# Fitting a two-helix minibinder to an actin-depolymerizing factor

A surface of aromatic rings and aliphatic side chains, bordered by loops with exposed backbone, poses an awkward chemical problem. A binder has to cover the greasy parts closely while leaving no polar group buried without a partner. The surface in this case belonged to actin-depolymerizing factor 7 isoform X1, from the flowering plants (Mesangiospermae), and the starting design was a 63-residue minibinder with two helices.

Target sequence: MFLLAWIVLSCREFGPVLSRSFQYVMRVRDFVDSLVLWTHLLRSFGFFCPKGKKKANAASGMAVNDDCKLKFLELKAKRTYRFIVFKIDEKSKQVIVEKVGEPTLSYEDFTASLPADECRYAIYDFDFVTEENCQKSKIFFIAWSPDTSRVRSKMLYASSKDRFKRELDGIQVELQATDPTEMGLDVIRSRAN

Starting binder: NKERELVTRLYKEQVEIFNDSIENVRNSDDDDSEEEKRMKIRMLRFMRLQHTLQYLYFLRANQ

A model of the two together, with the target as the first chain:
């Protein structure tokens, strides 16, 4: 009794958890929504313990910070982001989220957000209309490895790619790009079909 | 079947996060009293229970 009152007074966002229907999760999207809520609540109460630093490096390549998977799940479940840009953080030896793009941003905004001489991974949620006027989307994984980037960086991103992709279930198209022409909008549209 | 495998993996990973949060409260260096720590742990266990109920409901709904 008093525990629930304490919870309500401590965090108003806990209200949905007290609903009688909160447990009635039927779809994957509903379950992912609840994971986002749990993360938010843990952070609001100051309880969040990032798992990324506890994972052992069992496969070749860099570890994957949990925020990468959570942002990707948010994108899939709620279309919260137009794109997500990831980078390898050599200090922590893991792939981390560098930035996200709001759904109103264009593909040109996305490509402009990539550094000209540094490697990145990215997810882009590409919306398009088919020849039959059907609205569709496809989730692209883009490995940006510009020719002007350091050789060590190219090798690190190449060796880490498969491990990272395994954490991102639901990628529909993969694209490797070494210059802006290899990820032009025409290339994206061609690969979406 | 692939959706059930994904949800099961996500469920287990989130349970680990709750368990780690509970241990962090137990081992905390801050000025929380033992009563305050106990209350925080009870809240975390309640959240973990609700998460488990969501998972079990999902499994039943997707048999």
């Amino acid at each position: 009794m008093f525990l629930l009152a304490w919870i309500v007074l401590s965090c108003r966002e806990f209200g949905p958890v007290l609903s009688r229907s909160f447990q009635y999760v039927m779809r994957v999207r509903d379950f992912v929504d609840s994971l986002v809520l749990w993360t938010h609540l843990l952070r609001s109460f100051g309880f969040f313990c990032p798992k990324g630093k506890k994972k052992a490096n069992a496969a070749s390549g860099m570890a994957v910070n949990d925020d990468c998977k959570l942002k990707f799940l948010e994108l899939k479940a709620k279309r919260t982001y137009r794109f997500i840009v990831f980078k390898i953080d050599e200090k922590s030896k893991q792939v981390i989220v560098e930035k996200v793009g709001e759904p109103t941003l264009s593909y040109e905004d996305f490509t402009a957000s990539l550094p000209a001489d540094e490697c990145r991974y990215a997810i882009y949620d590409f919306d398009f209309v088919t020849e039959e006027n059907c609205q569709k989307s496809k989730i692209f994984f883009i490995a940006w490895s510009p020719d002007t980037s350091r050789v060590r960086s190219k090798m690190l991103y190449a060796s880490s790619k498969d491990r990272f992709k395994r954490e991102l279930d639901g990628i529909q198209v993969e694209l490797q790009a070494t210059d802006p022409t290899e990820m032009g909008l025409d290339v994206i549209r061609s690969r979406a079909n | 079947n692939k959706e059930r495998e994904l949800v099961t993996r996500l469920y287990k990973e989130q349970v680990e996060i709750f368990n780690d949060s509970i241990e962090n409260v137990r081992n905390s260096d801050d000025d929380d009293s033992e009563e305050e720590k106990r209350m925080k742990i009870r809240m975390l266990r309640f959240m973990r229970l609700q998460h488990t109920l969501q998972y079990l409901y999902f499994l039943r709904a997707n048999q």

All structures and binding effects here were computed, and only experiments could confirm them. A script chose the replacements, and each mutant was built from and compared with the reference, meaning the best design up to that point.

## L44→I

The binder's L44, in the second helix, rested against the target's F47. After L44→I, the binder was predicted to bind far more loosely.

Isoleucine still reached the target's F47, and the binder's M47 now touched it too, but binder M39 lost target W6 and binder Q54 lost target Q23. Isoleucine branches closer to the backbone than leucine, which may have disturbed the fit in this pose, though these small changes hardly explain so large a drop.

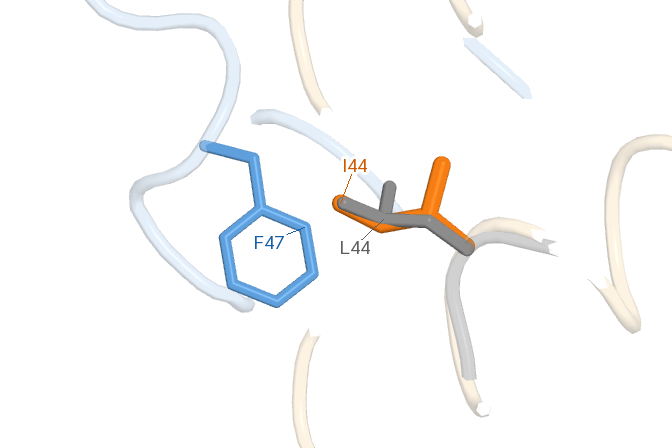
L44→I beside target F47, with the old binder laid onto the new pose and, as in all close-ups, the old side chain gray, the new one orange and target residues blue. Here and below, any dashes link polar atoms that lie close in one sampled model; the discussion ignores those that don't recur across predictions.

## F18→I

In the binder's first helix, F18 lay against the target's W38 and L42. If tested, F18→I was expected to come out far behind the reference.

The mutant could not be placed reliably on the target. Isoleucine is hydrophobic too, but it probably lacked the reach and flat face with which the ring covered those residues.

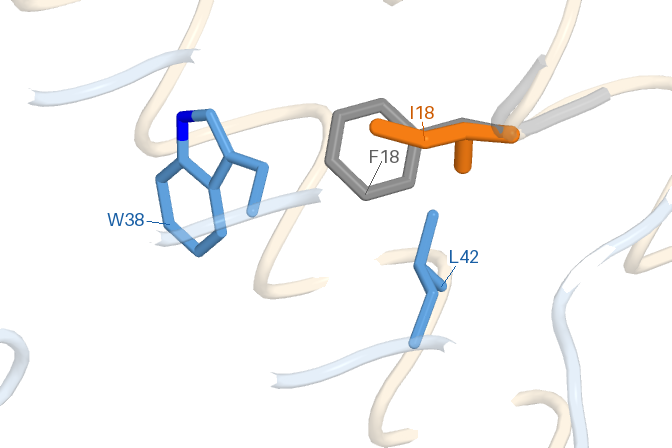
F18→I laid onto the earlier pose, with target W38 and L42.

## Q14→D

One turn earlier, the binder's Q14 touched the target's L35 and W38. With Q14→D adopted, the modelled binder held the target much more loosely.

No dependable complex emerged. Aspartate is shorter than glutamine and charged, and stripping water from a carboxylate beside leucine and tryptophan would likely be costly.

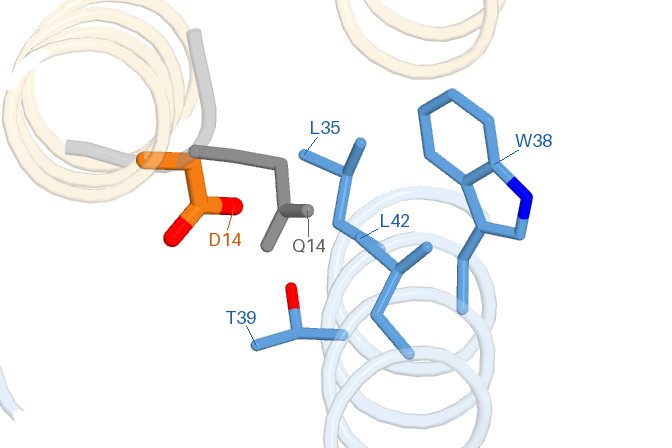
Q14→D among target L35, W38, T39 and L42.

## E3→R

Near the binder's N-terminus, E3 leaned on the target's V28. Once E3→R was made, the predicted grip was far weaker than that of the reference.

The binding pose became uncertain. A contact with valine says little about charge preference, but acidic residues generally suit the first turn of a helix, and a long, positive arginine may have given up that advantage.

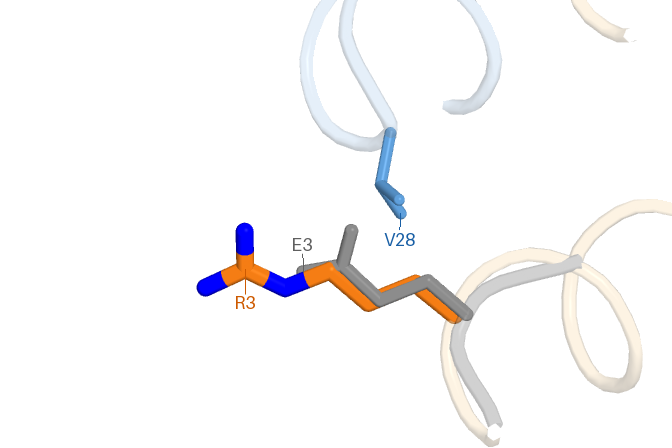
E3→R laid onto the earlier pose, next to target V28.

## Y55→W

The binder's Y55, in the second helix, met the ring of the target's F31. With Y55→W, the computed affinity fell sharply.

There was no trustworthy pose to inspect. Tryptophan kept the aromatic character, so its extra bulk or the loss of the tyrosine hydroxyl may have been responsible.

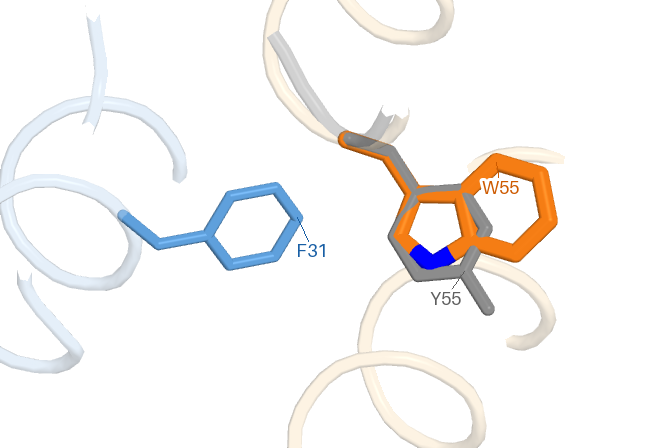
Y55→W laid onto the earlier pose, next to target F31.

## E16→K

E16, in the binder's first helix, only grazed the target's K51. After E16→K, the binder was predicted to bind much more loosely.

Its position on the target was left unresolved. So faint a contact does not account for that, but the replacement put a positive charge near the target's K51 and K54, and repulsion was a plausible cause.

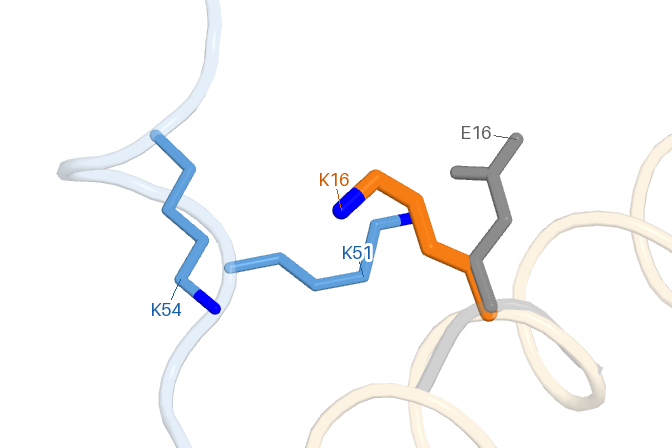
E16→K laid onto the earlier pose, near target K51 and K54.

## S21→T and Y57→F

The binder's S21 touched the target's F47 and hydrogen-bonded to its backbone, while the binder's Y57 lay along target Q23, Y24 and V25. A test of S21→T with Y57→F was expected to put the mutant well behind the reference.

The pair yielded no reliable pose. Threonine's added methyl could have crowded the hydrogen bond, or the tyrosine hydroxyl could have mattered beside the loop. Neither replacement was tried alone, so the loss could not be assigned.

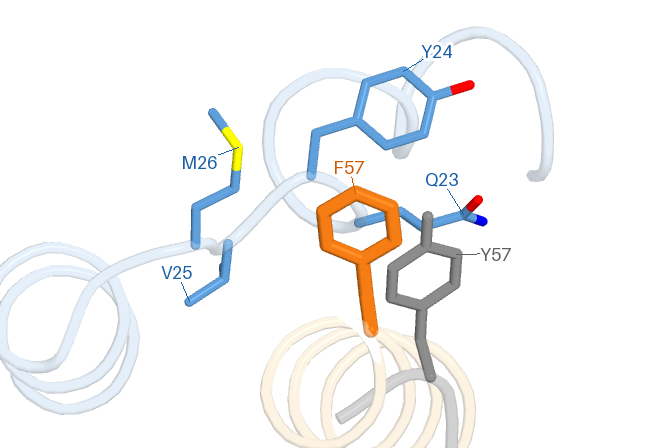
Y57→F beside target Q23, Y24, V25 and M26.

## E3→D

This mutant returned to the binder's E3, which touched the target's V28. Once E3→D was adopted, the binder was predicted to bind more tightly, and this mutant became the reference.

Aspartate kept the V28 contact and added none, so the contacts did not explain the gain. Taken with the arginine result, it suggested that a short, acidic side chain suited the start of this helix.

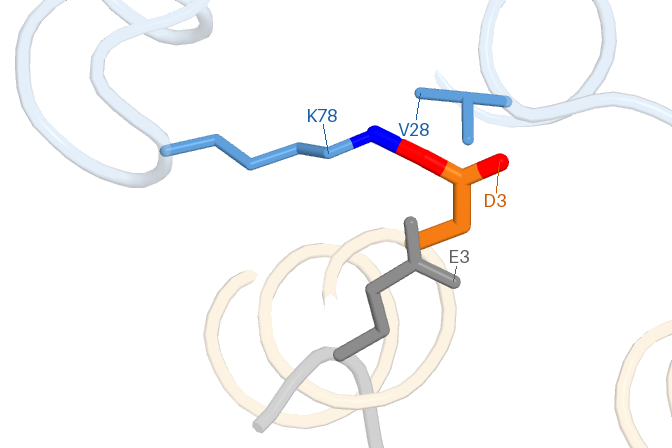
E3→D with target V28 and K78.

## H51→N

The binder's H51, in the second helix, sat against the target's F31 and W38. With H51→N made, the modelled grip was much looser than that of the D3 reference.

The mutant found no convincing placement. Asparagine is smaller than histidine and has no ring, so in this background it may have left the two aromatic residues poorly covered.

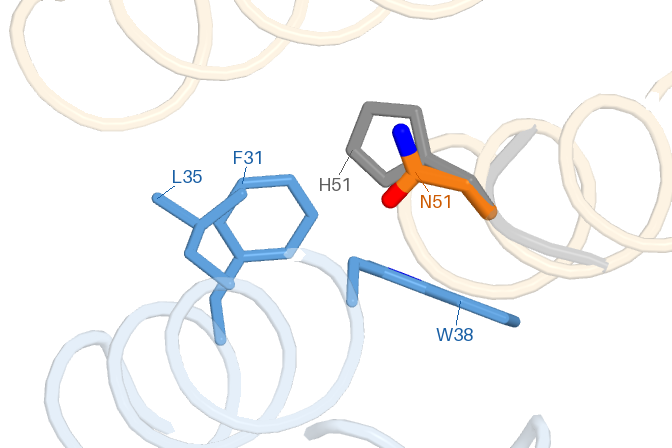
H51→N laid onto the earlier pose, with target F31, L35 and W38.

## L49→R

L49, also in the binder's second helix, made no consistent contact with the target. In the event of L49→R, affinity was expected to drop steeply.

Arginine found no lasting partner either, but nearby contacts disappeared: binder M43 lost target I7, and binder F46 and M47 lost target F14. The effect seemed indirect, perhaps a change in how the helix sat.

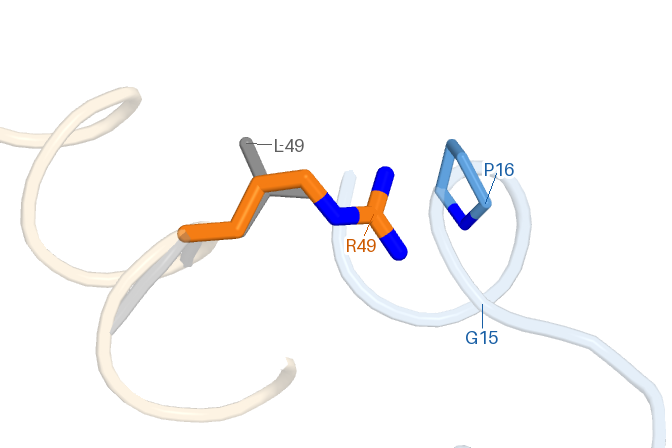
L49→R near target G15 and P16, with the old binder laid onto the new pose.

## Q54→L

The binder's Q54 hydrogen-bonded to the backbone of the target's F22 and to target S34 and W38, and it also touched F22, Q23 and V25. After Q54→L, predicted binding was far weaker.

No pose could be trusted. Leucine is similar in size to glutamine, but its side chain cannot form hydrogen bonds, so it probably left the target's polar groups covered and unpartnered.

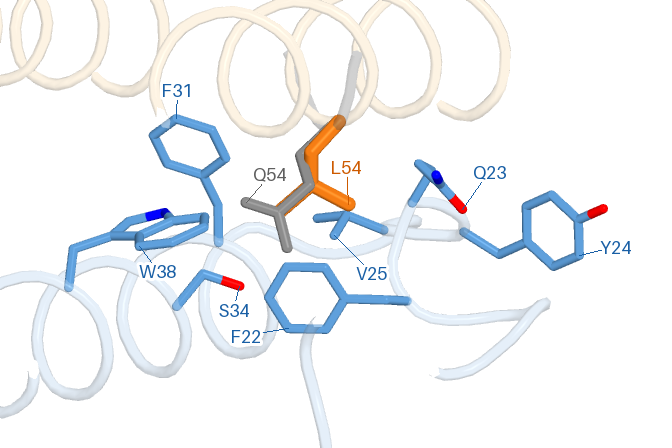
Q54→L laid onto the earlier pose, among target F22, Q23, Y24, V25, F31, S34 and W38.

## K40→R and L44→M

The binder's K40 and L44, a turn apart, both touched the target's F47. If tested together, K40→R and L44→M were expected to trail the reference by a wide margin.

The complex was no longer well defined. Although charge and hydrophobicity were preserved, the new shapes may have fitted poorly around the ring. Either replacement, or both, could have been the cause.

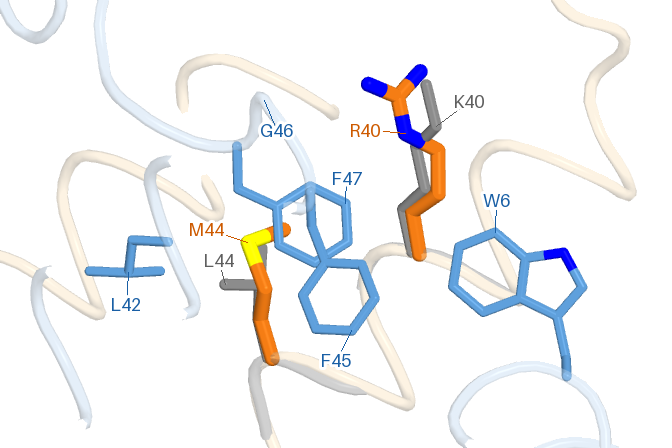
K40→R and L44→M laid onto the earlier pose, with target W6, L42, F45, G46 and F47.

## Q14→M and H51→N

In the current reference, the binder's Q14 touched the target's L35, and its H51 touched target F31 and W38. With Q14→M and H51→N both adopted, the binder was predicted to hold the target more tightly, and the double mutant became the reference.

M14 reached target L35, W38 and T39, while N51 kept only W38. The pose also shifted. Binder L6 now touched target T148, binder R9 hydrogen-bonded to the backbone of T148, and binder L10 met target V151. In exchange, binder S21 lost its hydrogen bond to target F47, and binder F46 and M47 left target F14.

H51→N alone had fared badly on the same reference, so adding methionine made the difference. Its flexible, nonpolar chain plausibly suited this greasy patch better than glutamine or aspartate. Q14→M was never tried alone, so it remained unclear whether N51 helped or was merely tolerated.

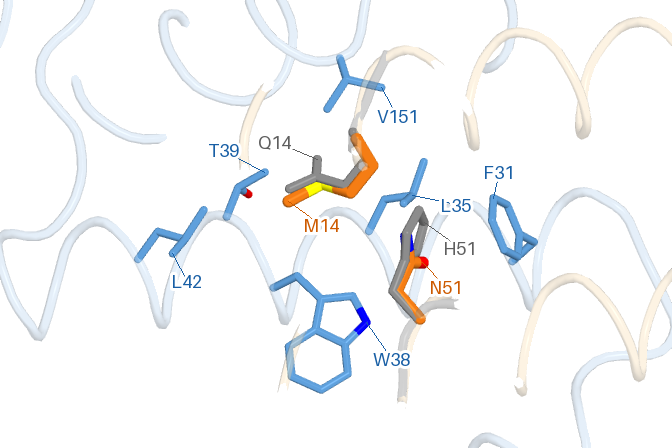
Q14→M and H51→N with target F31, L35, W38, T39, L42 and V151, the old binder laid onto the new pose.

## L49→R again

The binder's L49 still had no regular partner on the target. Once L49→R was made in this background, the computed grip was again far looser than that of the reference.

This time no reliable pose formed. Contacts with the target explained neither result, but leucine may have supported the binder's own structure in a way that arginine could not.

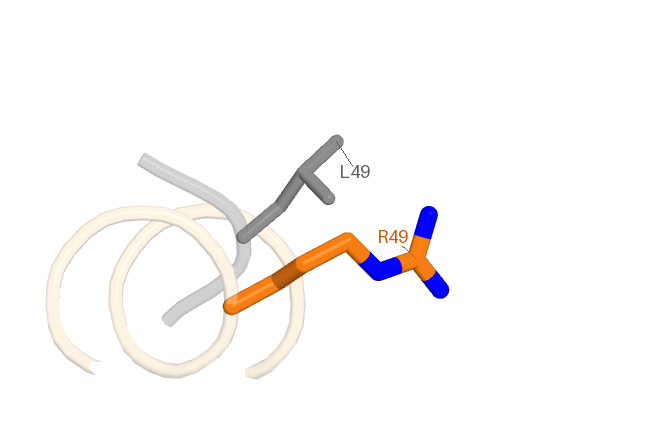
L49→R, with no target residue close enough to be drawn.

## L44→I again

The binder's L44 still rested on the target's F47. With L44→I, the predicted affinity rose, and this mutant became the reference.

I44 touched target L42 as well as F47, although binder M43 lost target W6 and binder Q50 lost target F22. The same replacement had been strongly unfavorable in the starting design. The intervening shift in pose had probably brought L42 within reach of the branched side chain, a reminder that a result belongs to the background in which it was obtained.

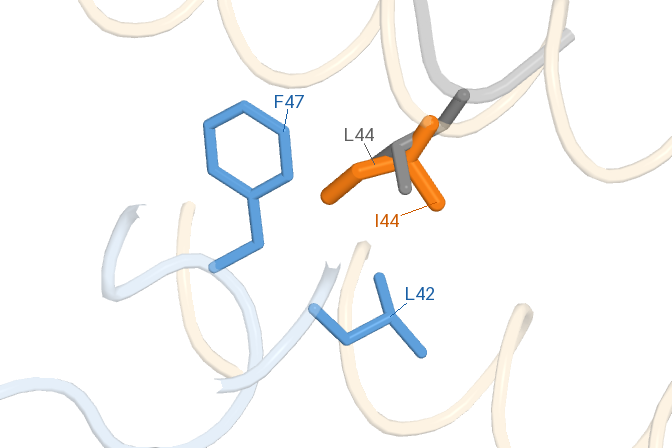
L44→I against target L42 and F47.

## I17→V and F58→I

The binder's I17 touched the target's F48, V151 and R152. Its F58 lay along the target loop from V25 to V28, with a backbone-to-backbone hydrogen bond to V25. After I17→V and F58→I, the binder was predicted to bind much more loosely.

V17 kept target F48 and R152 but traded V151 for M155. I58 touched only target M26, and the backbone hydrogen bond was gone. Binder Q54 lost its nonpolar contacts with target F22 and V25, and binder Y57 moved from V25 to M26, while binder F46 gained target I7. The loosening along the loop pointed toward the missing ring, but the two replacements were not separated.

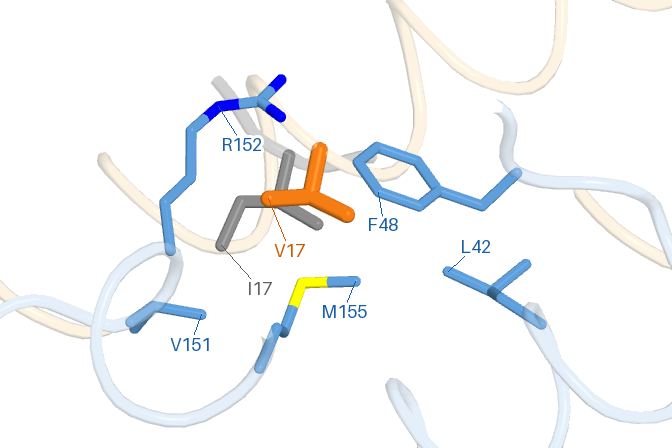
I17→V among target L42, F48, V151, R152 and M155.

## The final design

The best design carried E3→D, Q14→M, L44→I and H51→N. It had a confidently modelled interface and was predicted to bind far better than the starting design.

Final binder: NKDRELVTRLYKEMVEIFNDSIENVRNSDDDDSEEEKRMKIRMIRFMRLQNTLQYLYFLRANQ

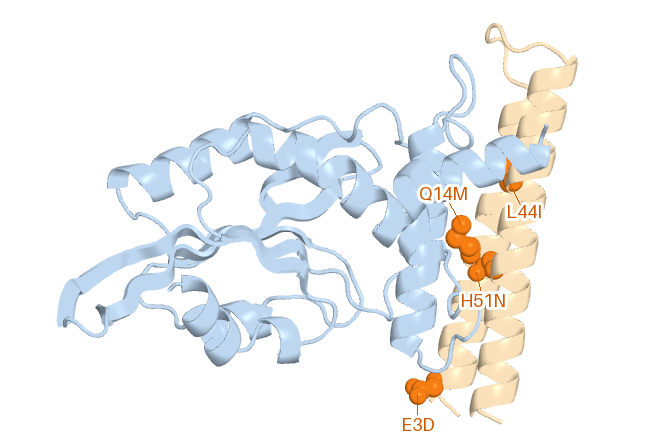
The whole final complex, with the target pale blue, the binder pale orange and the side chains that differ from the start as orange spheres.

## What this target wants

The predictions favored nonpolar coverage of the target helix bearing F31, L35, W38 and L42. On the binder, that meant methionine at 14, phenylalanine at 18, tyrosine at 55 and, in the shifted pose, isoleucine at 44 against target L42 and F47. Asparagine at 51 was favored only in the company of M14.

Polar contacts completed the modelled interface. Binder Q54 hydrogen-bonded to target F22, S34 and W38, while binder F58 and N62 engaged the backbone of target V25 and M26. Binder R9 and E13 bonded to the backbone of target T148 and V151, and binder D20 formed a salt bridge with target R152, though none of these three was varied. A short acid was preferred at binder position 3.

The predictions argued against positive charge at binder positions 3, 16 and 49, aspartate at 14, isoleucine at 18, tryptophan at 55 and leucine in place of the hydrogen-bonding Q54. They also favored keeping binder I17 and F58, although that evidence came from replacing both together.